# Shaping a minibinder against a DUF6285 protein

A tryptophan, the largest of the amino acids, sits on a helix at the site considered here, among leucines, threonines and charged residues. It belongs to the target, a bacterial DUF6285 domain-containing protein.

Target sequence: MQDQPTAKELIEAVADFIRNHAMPQLQGHAAFHARVAANALDIVKRELEVAPAANSDEISRLTELLGHGGLLEDLNRELCEKIEQGQIGLDTPGLADHLWKTTLTKLSIDQPNYSGYRRAIEELGGG

Starting minibinder, 76 residues: GMTREEAVRRIERMIREAEELIAERPNTEREASVLERVKEIFRLVRAANLSDRMFLEALEPLRLLLPAIINQLKSH

All structures and binding effects were computed with a model, and none was measured. Each round made replacements in the template, the best binder up to that point.

## The second and third helices

Round 1 applied L44H/M54N to the binder's second and third helices. The starting design could not be placed reliably on the target, so the contacts of Leu44 and Met54 were unknown. The pair produced tighter predicted binding, and this variant became the template. His44 rested against target Ala120, while Asn54 grazed target Ile43, Glu47, Lys106 and Asp110. An amide may have suited those mostly charged neighbours better than methionine, but neither replacement was tested alone.

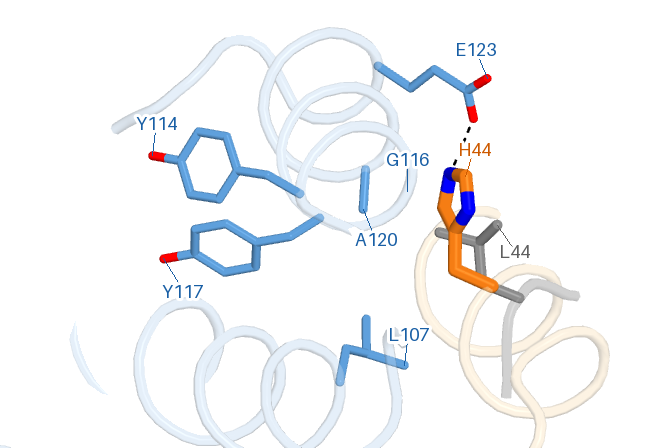
L44H near target Tyr114, Gly116 and Ala120, with the old side chain gray, the new one orange and target residues blue. In every panel, a dashed line is a polar contact in that particular model; only those that persist from model to model count as bonds in the text.

Round 2 introduced R37W where binder Arg37 lay against target Trp100. Predicted affinity diminished sharply, and the template was kept. The variant had no dependable placement; perhaps a rigid indole could not fit where a flexible arginine had.

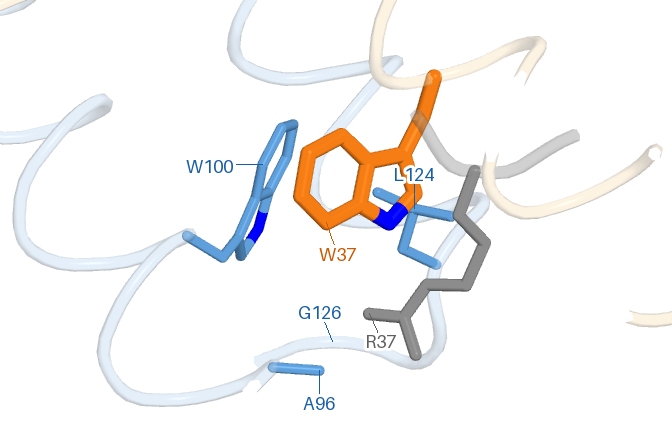
R37W near target Ala96, Trp100 and Leu124.

Round 3 combined R53Y/A58K/N71H on the third helix. Binder Arg53 had brushed target Glu47, and Asn71 target Ile83 and Glu84. Ala58 had met target Lys106 and made a backbone hydrogen bond to Thr103. The variant showed a loss in computed affinity and was dropped. Its placement was uncertain. A long, positive side chain beside target Lys106 was one plausible cause, though the other replacements could have contributed.

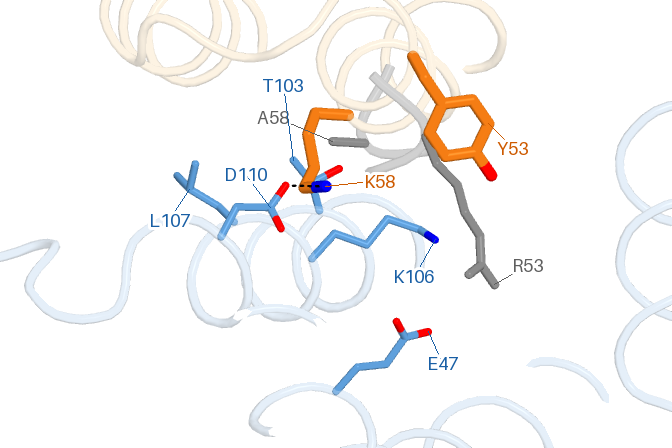
A58K and R53Y near target Glu47, Thr103 and Lys106.

Round 4 tested N54S, shortening the asparagine that skirted target Ile43, Glu47, Lys106 and Asp110. In silico, affinity was on par with the template, which was kept. Ser54 lightly touched only Lys106 and Asp110. Elsewhere, binder Arg63 gained a salt bridge to target Glu84, and binder Leu50 left target Leu107. Either small polar residue apparently sufficed.

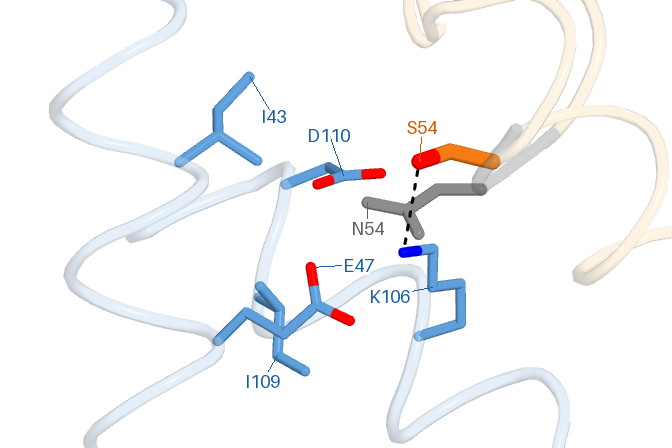
N54S near target Glu47, Lys106 and Asp110.

## The connecting loop and its flanking helices

Round 5 made L50Q in the binder's loop, where leucine had leaned on target Leu107 and Asp110. Predicted binding was equivalent, and the template stood. Gln50 found no lasting partner, and binder Ala58 lost its packing against target Lys106. Possibly in compensation, binder Arg30 hydrogen-bonded to the backbone of target Leu90, and binder Val34 reached target Trp100.

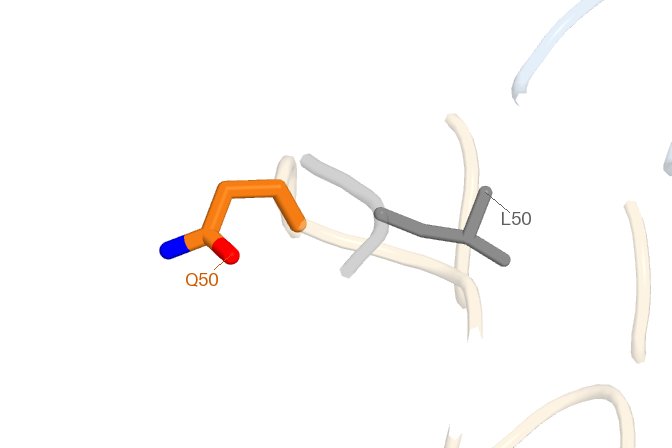
L50Q, with the old binder overlaid on the new pose and no target residue near enough to draw.

In round 6, E57L replaced a glutamate that lay alongside target Lys106 and formed a salt bridge with it. Modelled affinity fell far below that of the template, so Glu57 stayed. No reliable complex emerged. Leucine offers neither a charge nor a side-chain hydrogen bond, and probably left the lysine without a polar partner.

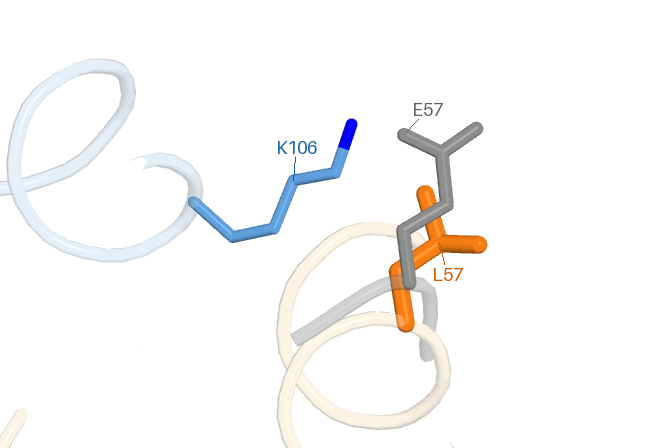
E57L beside target Lys106.

Round 7 tried I41Q/H44Y/A58L. On the target, Ile41 had contacted Trp100, Thr103 and Leu124; His44 had met Ala120; and Ala58 had engaged Thr103 and Lys106. Computed affinity was essentially unchanged, and the variant was not adopted. Gln41 kept only Trp100, Tyr44 met target Tyr114, and Leu58 lay against target Lys106 and Leu107. Binder Leu64 gained target Ile83, while binder Leu50 and Pro61 lost target Leu107 and Thr102, respectively. These shifts may have cancelled out.

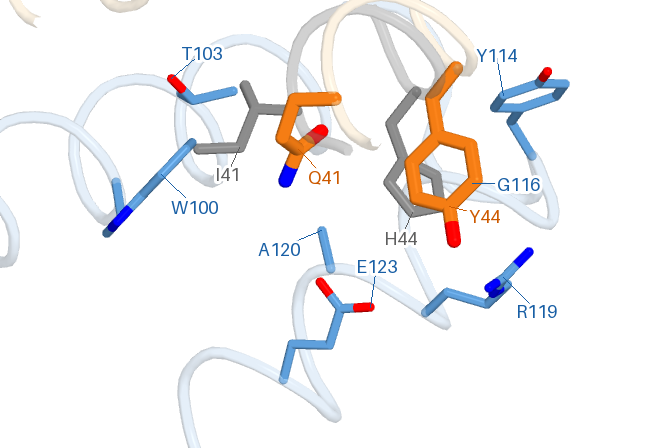
H44Y and I41Q near target Trp100, Thr103, Tyr114 and Ala120.

Round 8 placed I41F/R43P/V45A in the second helix. Ile41 had touched target Trp100, Thr103 and Leu124, Val45 had touched target Leu107, and Arg43 had no regular partner. Predicted affinity declined, and the variant was discarded. Its contacts could not be assigned. Proline may have distorted the helix, although added bulk at position 41 or lost bulk at 45 could also have mattered.

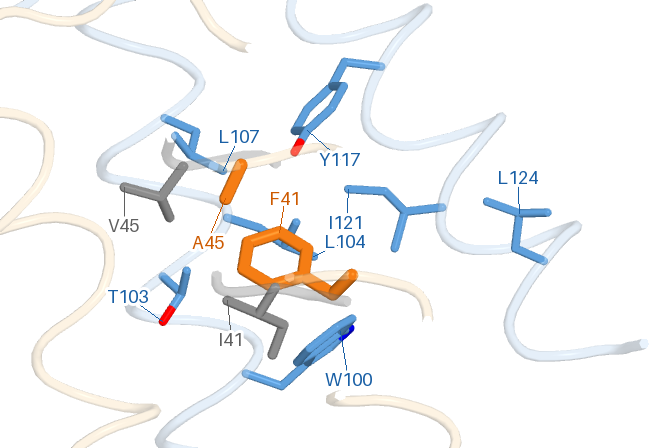
I41F and V45A near target Trp100, Leu107 and Leu124.

Round 9, H44L/N54L, replaced the histidine on target Ala120 and the asparagine near target Glu47, Lys106 and Asp110. The two leucines produced looser predicted binding and were not kept. Like the starting design, which also had Leu44 and a hydrophobic residue at 54, this variant had no clear placement. That combination seemed unfavorable, though the responsible position remained unresolved.

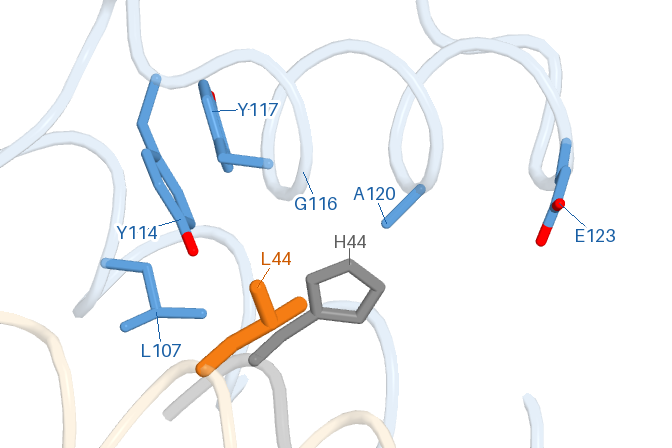
H44L near target Tyr114, Gly116 and Ala120.

## The target surface from Ile83 to Leu124

Round 10 introduced R30Q/P61T/P67V. Binder Pro61 had rested on target Leu99 and Thr102, whereas binder Arg30 and Pro67 had no persistent contacts. Predicted affinity improved greatly, and the variant became the template. Gln30 grazed target Leu90, Thr61 kept only Leu99, and Val67 met target Ile83.

Nearby, binder Leu64 reached target Ile83, binder Ala68 reached target Leu90, and binder Arg63 formed a salt bridge with target Glu84, although the hydrogen bond from binder Ala58 to target Thr103 was lost. Proline lacks the backbone NH that helices use, so removing Pro67 may have steadied this stretch, but no replacement was isolated here.

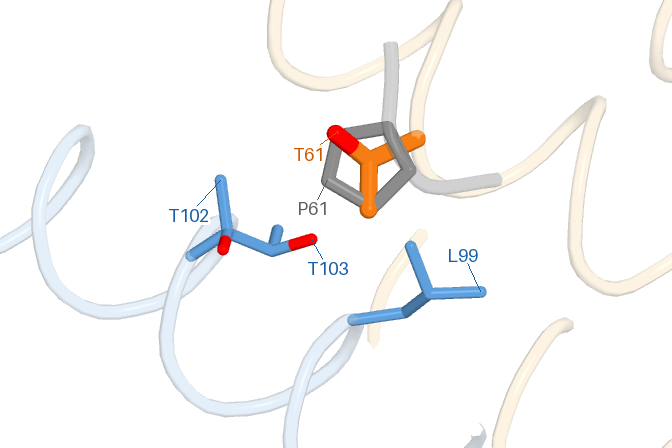
P61T near target Leu99, Thr102 and Thr103.

Round 11 tested H44M, with histidine now against target Tyr114 and Gly116. Modelled affinity showed no real change, and His44 stayed. Methionine kept both contacts and added target Leu107 and Tyr117, but the wider reach brought no evident benefit.

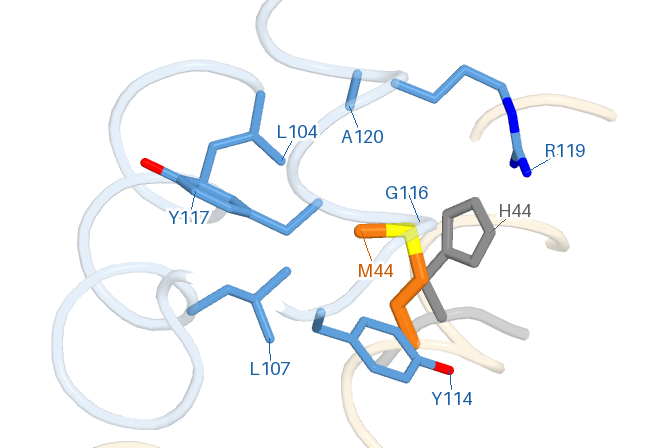
H44M near target Leu107, Tyr114, Gly116 and Tyr117.

Round 12 made R37V at the arginine lying on target Trp100. In silico, affinity declined relative to the template, and Arg37 was retained. Valine still touched Trp100 and also met target Leu124, so the contacts alone did not explain the result. Since tryptophan had also fared poorly, arginine's charge or flexibility probably mattered.

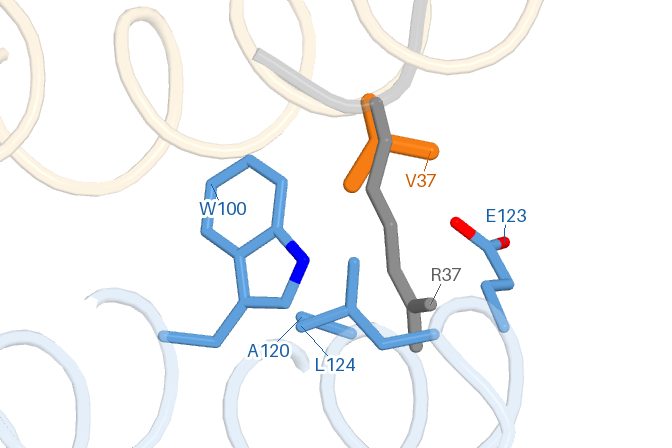
R37V near target Trp100, Glu123 and Leu124.

Round 13, T61P, put proline back where threonine touched target Leu99. It produced tighter predicted binding and was carried into the template. Pro61 covered target Leu99 and Thr102, and the backbone hydrogen bond from binder Ala58 to target Thr103 returned. Binder Val34 also gained target Trp100, and binder Val67 target Glu84. The compact ring seemed to fit this spot, implying that the gain in round 10 had come from R30Q, P67V or both.

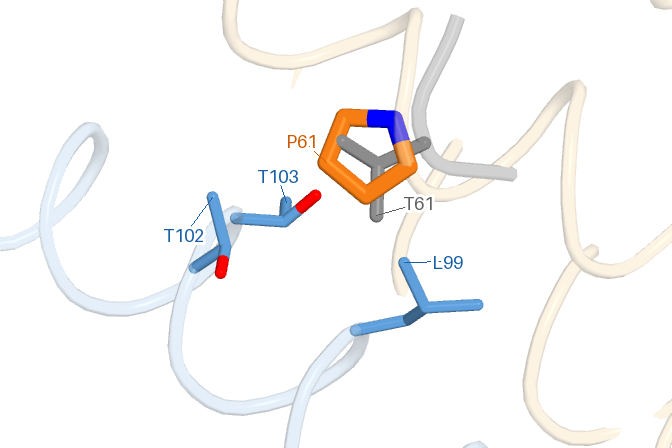
T61P near target Leu99, Thr102 and Thr103.

## The rim of the interface

Round 14 repeated H44M in this template, where His44 touched target Gly116 and hydrogen-bonded to its backbone. Predicted affinity was retained, and the template was left unchanged. Met44 instead met target Leu107 and Tyr114, perhaps trading the hydrogen bond for hydrophobic contact of similar value.

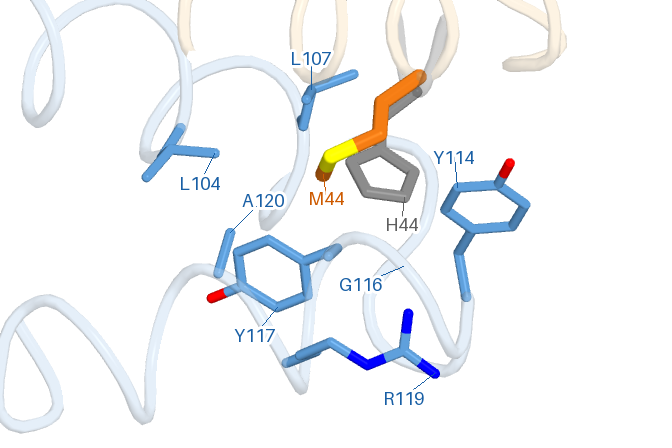
H44M near target Leu107, Tyr114 and Gly116.

Round 15, A68M, enlarged an alanine seated against target Gly89 and Leu90. Computed affinity hardly differed, and Ala68 stayed. Methionine additionally reached target Ile83, Leu95 and Leu99, while binder Pro61 gained target Thr103. The cost of ordering a flexible side chain may have offset the extra packing.

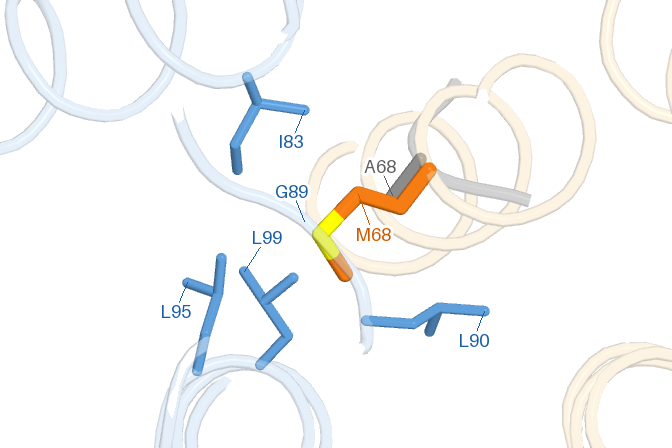
A68M near target Ile83, Gly89, Leu90, Leu95 and Leu99.

Round 16 paired V38F/E57Q. Val38 had contacted target Trp100, and Glu57 had held its salt bridge to target Lys106. In silico, affinity was on par with the template, and neither replacement was adopted. Phe38 stayed on Trp100, and Gln57 hydrogen-bonded to Lys106. Binder Asn54, Leu62 and Gln72 gained contacts with target Lys106, Thr103 and the Asp91 backbone, respectively, while binder Val34 left Trp100. Set beside E57L, this suggested that a neutral polar partner could satisfy the lysine, unless V38F had masked a loss.

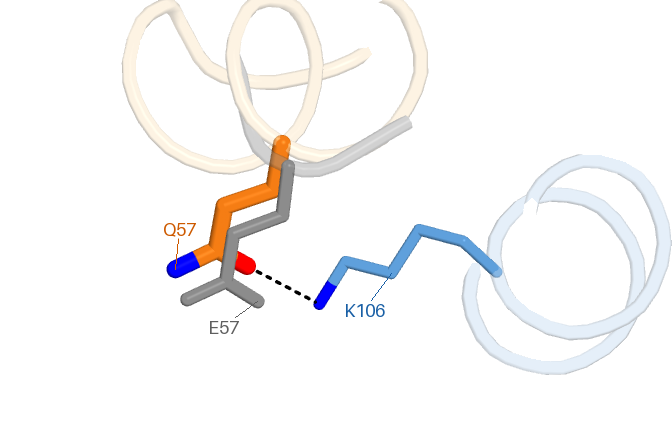
E57Q beside target Lys106.

## The interface as a whole

The best design was the template from round 13. It carried R30Q/L44H/M54N/P67V and was predicted to bind far better than the start, with a confidently modelled interface.

Final sequence: GMTREEAVRRIERMIREAEELIAERPNTEQEASVLERVKEIFRHVRAANLSDRNFLEALEPLRLLLVAIINQLKSH

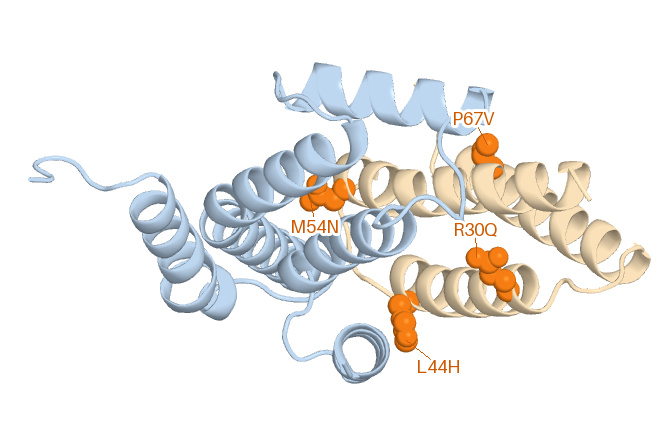
The final complex, with the target pale blue, the binder pale orange and side chains that differ from the start as orange spheres.

The predictions favored a hydrophobic core with polar edges. Binder Val34, Val38, Ile41 and Leu65 gathered around target Trp100, while binder Leu64, Val67, Ala68 and Ile69 covered the patch around target Ile83 and Leu90. Arginine was preferred at binder position 37, where it finally lay on Trp100 and formed a salt bridge with target Glu123. Position 57 appeared to need a polar partner for target Lys106, and binder Arg63 paired with target Glu84.

Proline was favored over threonine at binder position 61, but was probably best avoided at 43 and 67. Position 54 accepted asparagine or serine, and position 44 histidine or methionine, while extra bulk at 68 added nothing. The predictions disfavored tryptophan or valine at 37, leucine at 57, and Leu44 combined with a hydrophobic residue at 54.